Engineer: The site on this FHA domain protein from Porphyromonadaceae is mostly loops, with hydrophobic side chains, exposed backbone and arginines close together. How does a 93-residue minibinder cover the greasy parts while accommodating the polar ones?

Target sequence: MKKIFCPKCDTAIPLTRERIEELRAEGGDRLSLICPSCTHQLNLRLRQPSGKGEKKAPRQPVGHLVVVENVFGYKQLFPLYLGLNGIGRRNKDTQTDIPIITSDPSMDRHHAIIKVTEGRTGKLRFALADDDSRVGTFIAGELLQPREWRYLQAGDVLTLGATSVIFSDEPLSEDLSIEES

Starting binder: GYRREIYQFGNVFFLAYTYDSGTQILVLVNLRQVSPREYRVVITVFRQDPGEEDDPLMEKIVLTLRPPRPPRNLREVLDELMDLVERLVREVV

Computed backbone of the complex, before any changes:
């Protein structure tokens, strides 16, 4: 069972492997569906199976963040990758890995960092630190100390300014990509 | 004159004081319950003037609040803080 996550509300939308294989067998590479929770239309493109002719494998996502909708911005999803993932408010000169589109004035352009490392057993670990932000970074309402790295658990709610961000250790689907049209 | 708007996002309250000049004073109140009658509070105050791109941080206060009665919800916790919030706003406008 594969899952995709609605870019507007993060509702998990299950797709069976059989459904995906049927679309591939029919020669289709696109699928449109309506989120059952928020009625947002999703336009999906099938990725070709790994195989001949691929130049370079893209970086593989290992988790994702959900930006919760508020008066400053809509719900957003961002993949997480191994290594450092910088998080901040997008502007025209943003250099962060996760540029959140928001008018939240209390979110800094460089606000927080998530570090993803591989442990001794191959299990991934996710750690959060504040990136010297003006208001600080919170996990479950608790303010992180300066230079503190705190391990994340799936479902943890992070607060950056007035904006909540939910951590998930489930990567976004590699079989489908969301086209923004 | 001014208009006050209060928004709640879980344990975070965002208050906007909009003045006739177009100046806004923005207050962020982060609340965390640490015991039945004890709350950790982080208050930050920003000033936003018309035409300015920067919203400088004017004040940041970290405190522990012990309401005299057990609050029924987080809004009642905020209500205990409103005298402080209003003073901070007056000092930066």
């Amino acid at each position: 069972m594969k899952k995709i996550f609605c870019p507007k509300c993060d509702t998990a939308i299950p797709l069976t492997r059989e459904r995906i294989e049927e679309l591939r067998a029919e020669g289709g590479d696109r699928l449109s569906l309506i989120c059952p929770s928020c009625t947002h239309q999703l336009n999906l493109r099938l990725r070709q199976p790994s195989g001949k002719g691929e130049k370079k494998a893209p970086r593989q996502p290992v988790g994702h963040l959900v930006v919760v909708e508020n008066v400053f911005g809509y719900k957003q999803l961002f993949p997480l990758y191994l290594g450092l993932n910088g998080i901040g408010r997008r502007n025209k000169d943003t250099q962060t890995d996760i540029p959140i589109i928001t008018s939240d004035p209390s979110m800094d352009r460089h606000h927080a960092i998530i570090k993803v490392t591989e442990g001794r057993t191959g299990k991934l670990r996710f750690a959060l630190a504040d990136d010297d932000s003006r208001v600080g970074t919170f996990i479950a309402g608790e303010l992180l100390q300066p230079r503190e790295w705190r391990y994340l658990q799936a479902g943890d709610v992070l607060t950056l300014g007035a904006t909540s961000v939910i951590f998930s250790d489930e990567p976004l689907s590699e079989d489908l990509s969301i086209e923004e049209s | 004159g001014y208009r006050r708007e209060i928004y709640q996002f879980g344990n975070v309250f965002f208050l906007a004081y909009t003045y006739d000049s177009g100046t806004q004073i923005l207050v962020l109140v982060n609340l965390r319950q640490v015991s039945p009658r004890e709350y950790r509070v982080v208050i930050t105050v920003f000033r936003q003037d018309p035409g300015e791109e920067d919203d400088p941080l004017m004040e940041k206060i970290v405190l522990t609040l012990r309401p005299p009665r057990p609050p029924r919800n987080l809004r009642e916790v905020l209500d205990e803080l409103m005298d402080l919030v209003e003073r901070l706003v007056r000092e930066v406008v």

Analyst: It begins with a sheet laid across the loops. Binder Y7, F9, F14, L26 and L28 cover the region around target V71, F72, P105 and A162. Binder N30 and V42 meet target F138, while binder T44 and F46 meet target V135. Every structure and binding effect here is a computational judgment of a predicted interface, not a measurement. Each step makes substitutions in the parent, the best binder so far, and is compared with it.

Engineer: Would the binder bind better or worse after N30L?

Analyst: Far worse, by prediction. N30, on strand 3, rests against target F138, and with leucine the binder can't be placed reliably. Leucine might seem a natural partner for that ring, but asparagine's flat, polar amide may fit better.

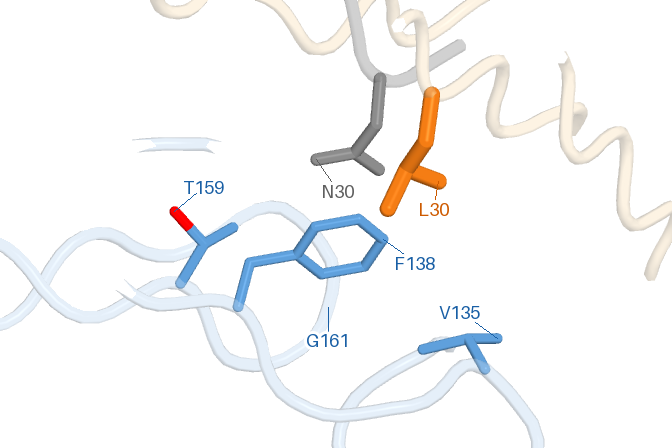
N30L is shown near target V135, F138, T159 and G161, with the old side chain gray, the new one orange and target residues blue. Only one of the repeated predictions is pictured each time, with dashes for its possible hydrogen bonds; the text counts only contacts that most of the models share.

Engineer: Any binding benefit from R32N?

Analyst: No predicted benefit, no harm. Arginine reaches from strand 3 to target G141 and E142, while the shorter asparagine meets only G141. The E142 contact looks dispensable, but the parent keeps R32.

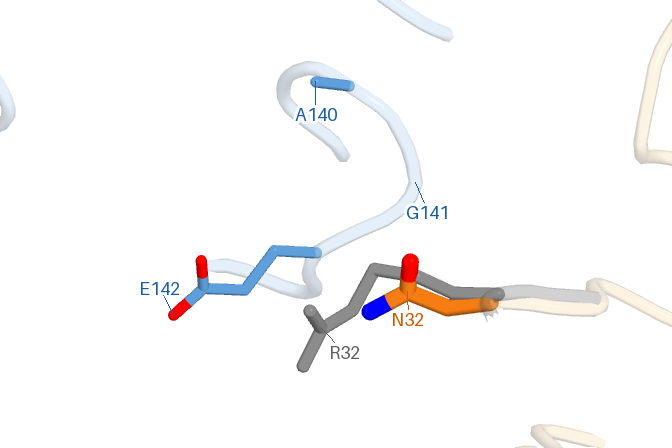
R32N is shown near target A140, G141 and E142.

Engineer: Does N30T with R32Y retain, exceed or fall short of the parent's binding?

Analyst: It is predicted to fall far short. Where the parent touches target F138, G141 and E142, this variant has no dependable bound arrangement. Losing N30 again is suspect, though the tyrosine may contribute.

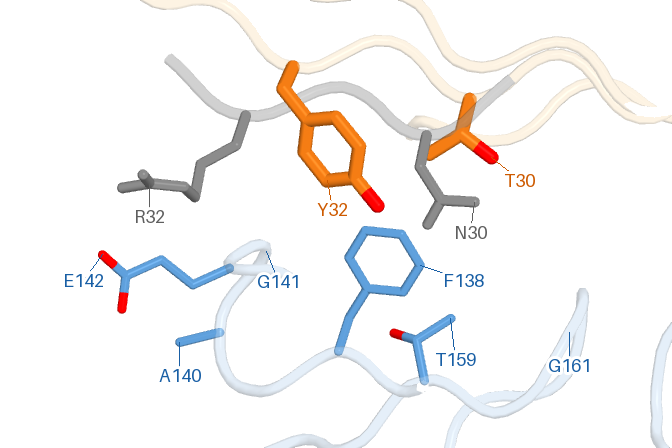
N30T and R32Y are shown with target F138, A140, G141, E142, T159 and G161.

Engineer: Better or worse after R32T?

Analyst: Worse, as modelled. Threonine loses target E142 but hydrogen-bonds to the G141 backbone, and binder L57 gains contact with target R134. Asparagine loses E142 harmlessly, so these contacts don't explain the decline.

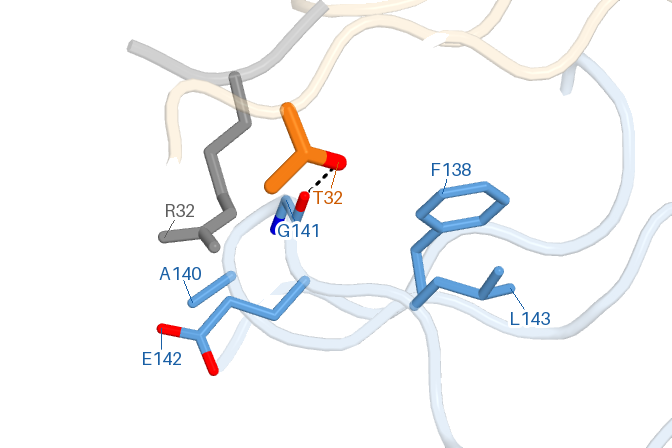
R32T is shown with target F138, A140, G141, E142 and L143.

Engineer: Any benefit from L28F with T44S?

Analyst: None, the pair is a predicted liability. On strand 3, F28 keeps target S106 and A162 and trades G161 for F72 and P105. On strand 4, S44 only grazes target V135. Among other shifts, binder F9 loses target A162 and binder F14 loses target P105, so the new ring may displace its neighbours.

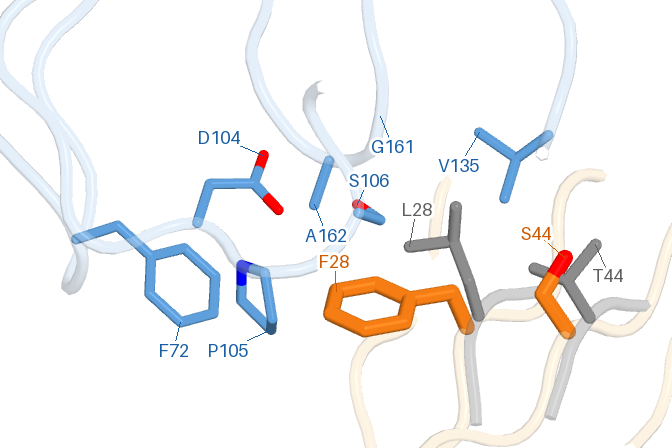
L28F and T44S are shown with target F72, D104, P105, S106, V135, G161 and A162.

Engineer: How does T44S alone compare with the parent?

Analyst: It exceeds it in predicted binding and is carried forward. Serine keeps threonine's contact with target V135, and binder K60 gains a hydrogen bond to that residue's backbone. Removing the branching methyl may let the loop settle better. This also implicates L28F in the previous step.

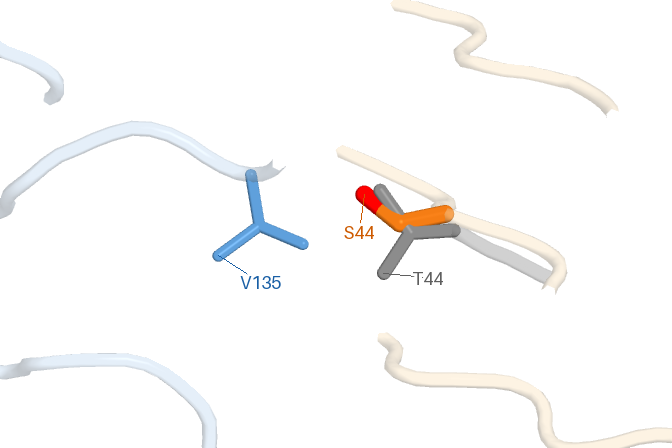
T44S is shown beside target V135.

Engineer: Would binding be better or worse after F9Q?

Analyst: Neither, it is expected to be similar. On strand 1, phenylalanine lies against target N70, V71, F72 and A162. Glutamine instead hydrogen-bonds to the backbone of target E69, which may offset the lost packing. F9 stays.

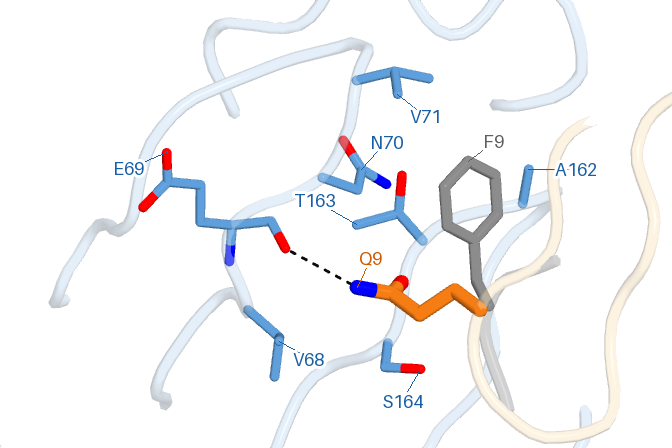
F9Q is shown with target V68, E69, N70, V71, A162, T163 and S164.

Engineer: Does F46L bring any benefit?

Analyst: Yes, a large predicted benefit, and it joins the parent. Both side chains reach from strand 4 to target S106, R134 and V135. Binder L28 actually loses contact with V135, and binder K60 loses its hydrogen bond there. The contacts don't account for the gain, though leucine may fit between these loops more easily than a rigid ring.

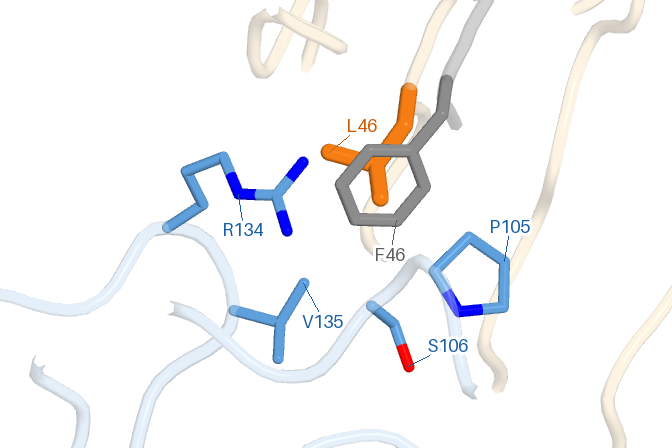
F46L is shown with target P105, S106, R134 and V135.

Engineer: Does E52D retain, exceed or fall short of the parent's binding?

Analyst: It retains it, by prediction. Neither acid makes lasting contact with the target from this loop position, so length probably matters little. E52 stays.

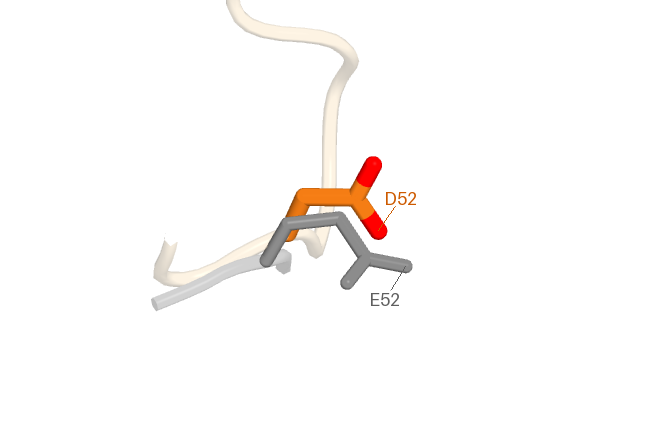
E52D is shown with no target residue close enough to draw.

Engineer: Better or worse with D55P and L63F together?

Analyst: Better, as computed, and both are carried forward. In the binder loop, P55 keeps aspartate's backbone hydrogen bond to target R134 and adds contact with target P105. Binder E53 gains a backbone hydrogen bond to target R89 and a salt bridge with target R109, and binder D54 gains a salt bridge with R89. Binder L46 loses target R134.

Proline restricts the backbone and may hold the acids toward those arginines. Position 63, on strand 5, stays off the target with either residue, but neither substitution is tested alone, so the credit belongs to the pair.

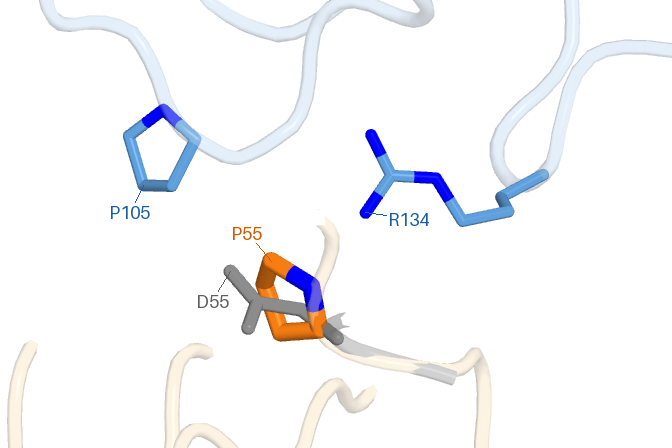
D55P is shown with target P105 and R134.

Engineer: Is there anything to gain from S44P?

Analyst: No benefit or harm is predicted. Proline touches target V135 as serine does, while binder L46 picks up target R134 and binder D54 rests against target R109. The serine hydroxyl therefore seems unnecessary, although S44 stays.

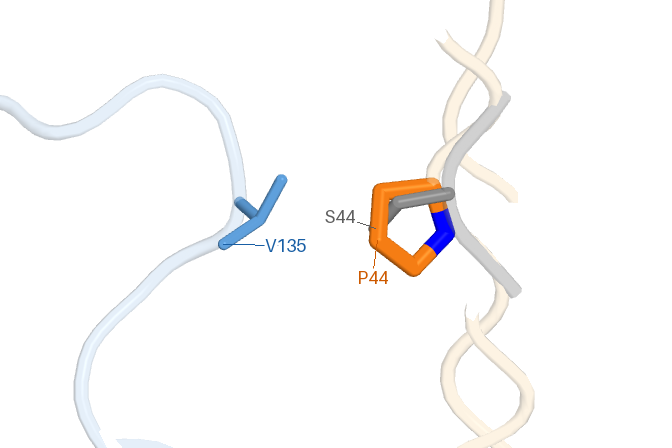
S44P is shown beside target V135.

Engineer: Does L26F with K60M match, beat or trail the parent?

Analyst: It matches it in modelled binding. On strand 3, either residue at 26 contacts target P105. On strand 5, lysine only brushes target R134, V135, G136 and L143, whereas methionine settles against V135. Binder E53 loses its backbone hydrogen bond to target R89, so gains and losses may cancel. Neither substitution is kept.

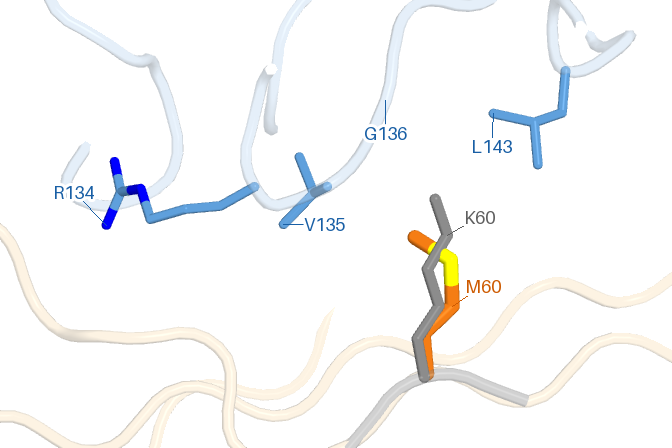
K60M is shown with target R134, V135, G136 and L143.

Engineer: Would it bind better or worse after L46F with D54L?

Analyst: Worse, the prediction says. Binder position 54 gives up salt bridges with target R89 and R109 for leucine's contact with R134. F46 also adds R134, and binder L28 shifts from target S106 to V135. The lost charge pairing may hurt, but the earlier preference for L46 makes the ring a suspect too.

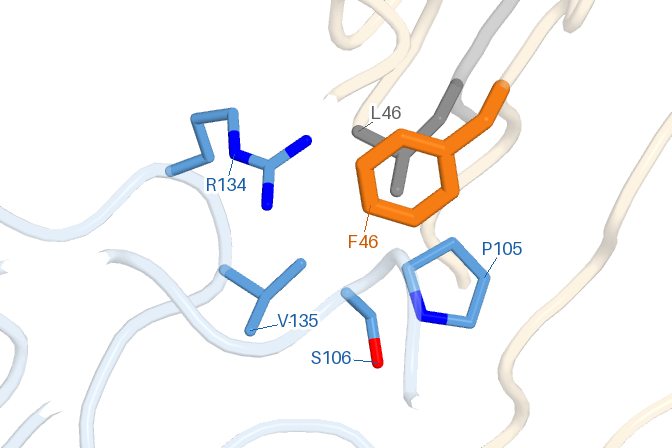
L46F is shown with target P105, S106, R134 and V135.

Engineer: Any binding benefit from F14R with L46V?

Analyst: None, it's a computed liability. On strand 2, R14 keeps target F72 but loses P105 and A162. Valine hardly reaches target S106 and V135, which leucine contacts. Binder Y7 and F9 both lose target V71, with F9 moving toward target V68 and S164. A charge in a hydrophobic patch, an underfilled position 46, or both could be responsible.

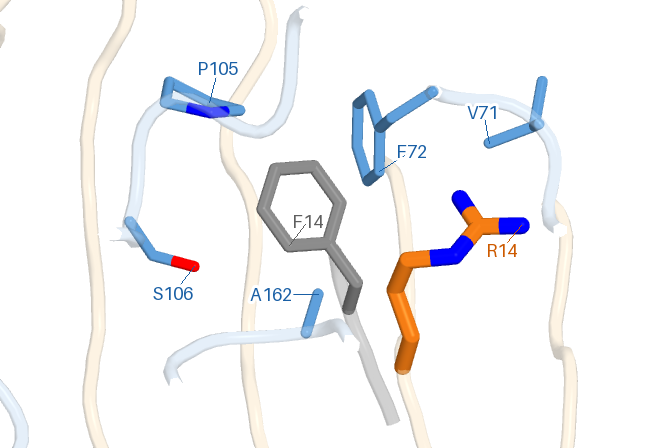
F14R is shown with target V71, F72, P105, S106 and A162.

Engineer: Does K60Y retain, exceed or fall short of the parent's binding?

Analyst: It is expected to retain it. Tyrosine turns lysine's glancing approach into contact with target V135, as methionine does. Extra packing here seems to add little, and K60 stays.

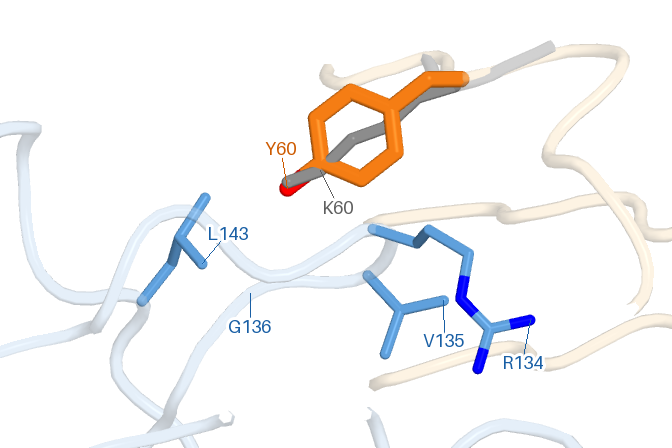
K60Y is shown with target R134, V135, G136 and L143.

Engineer: Better or worse after V42I?

Analyst: Neither, by prediction. On strand 4, isoleucine keeps valine's contact with target F138 and extends to L143. There is apparently room for the added carbon but no reward, so V42 stays.

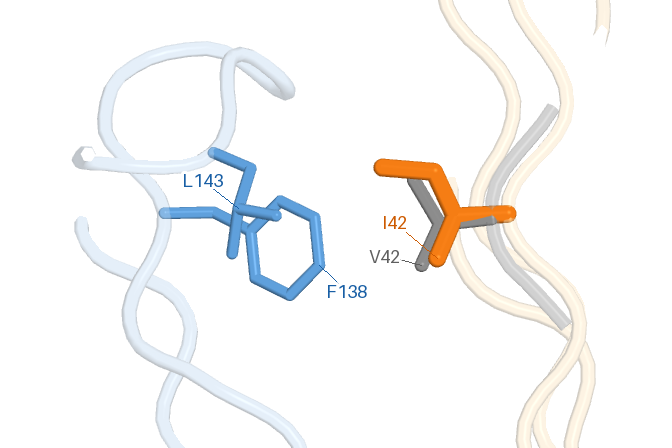
V42I is shown with target F138 and L143.

Engineer: Any benefit from V93A?

Analyst: No modelled benefit, no harm. The binder's C-terminal residue has no persistent target contact as valine or alanine, and the parent is unchanged.

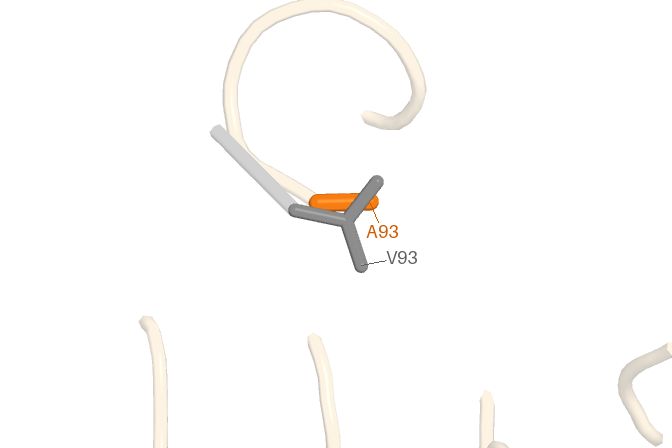
V93A is shown with no target residue near enough to draw.

Engineer: Which design ranks best overall?

Analyst: The one carrying T44S, F46L, D55P and L63F. It is predicted to bind far better than the start, with a confidently modelled interface.

Its sequence: GYRREIYQFGNVFFLAYTYDSGTQILVLVNLRQVSPREYRVVISVLRQDPGEEDPPLMEKIVFTLRPPRPPRNLREVLDELMDLVERLVREVV

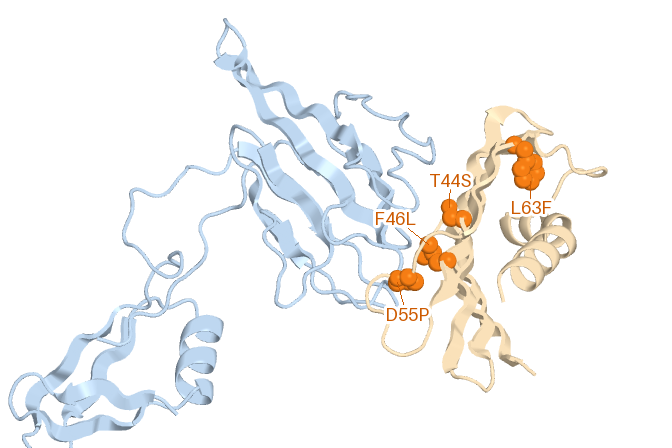
The whole complex is shown with the target pale blue, the binder pale orange and side chains that differ from the start as orange spheres.

Engineer: So what does this target want from a binder?

Analyst: The predictions favor a hydrophobic sheet face with carefully sized side chains. Binder Y7, F9, F14, L26 and L28 cover the target patch around V71, F72, P105 and A162, though position 9 also accepts glutamine. Against target V135, the clearest preferences are leucine over phenylalanine at binder 46 and serine over threonine at 44, where proline also serves. Near target F138 and G141, they favor asparagine at binder 30, valine or isoleucine at 42, and arginine or asparagine at 32. Beside the sheet, they favor an acidic binder loop, with E53 and D54 facing target R89 and R109, and P55 against target P105.

They argue against replacing binder N30, threonine at 32 and probably phenylalanine at 28. Arginine at 14, valine at 46 and leucine at 54 also look risky, though each is seen only alongside another substitution. Extra contacts alone often leave predicted binding no better, so fit and charge pairing appear to be better guides than bulk.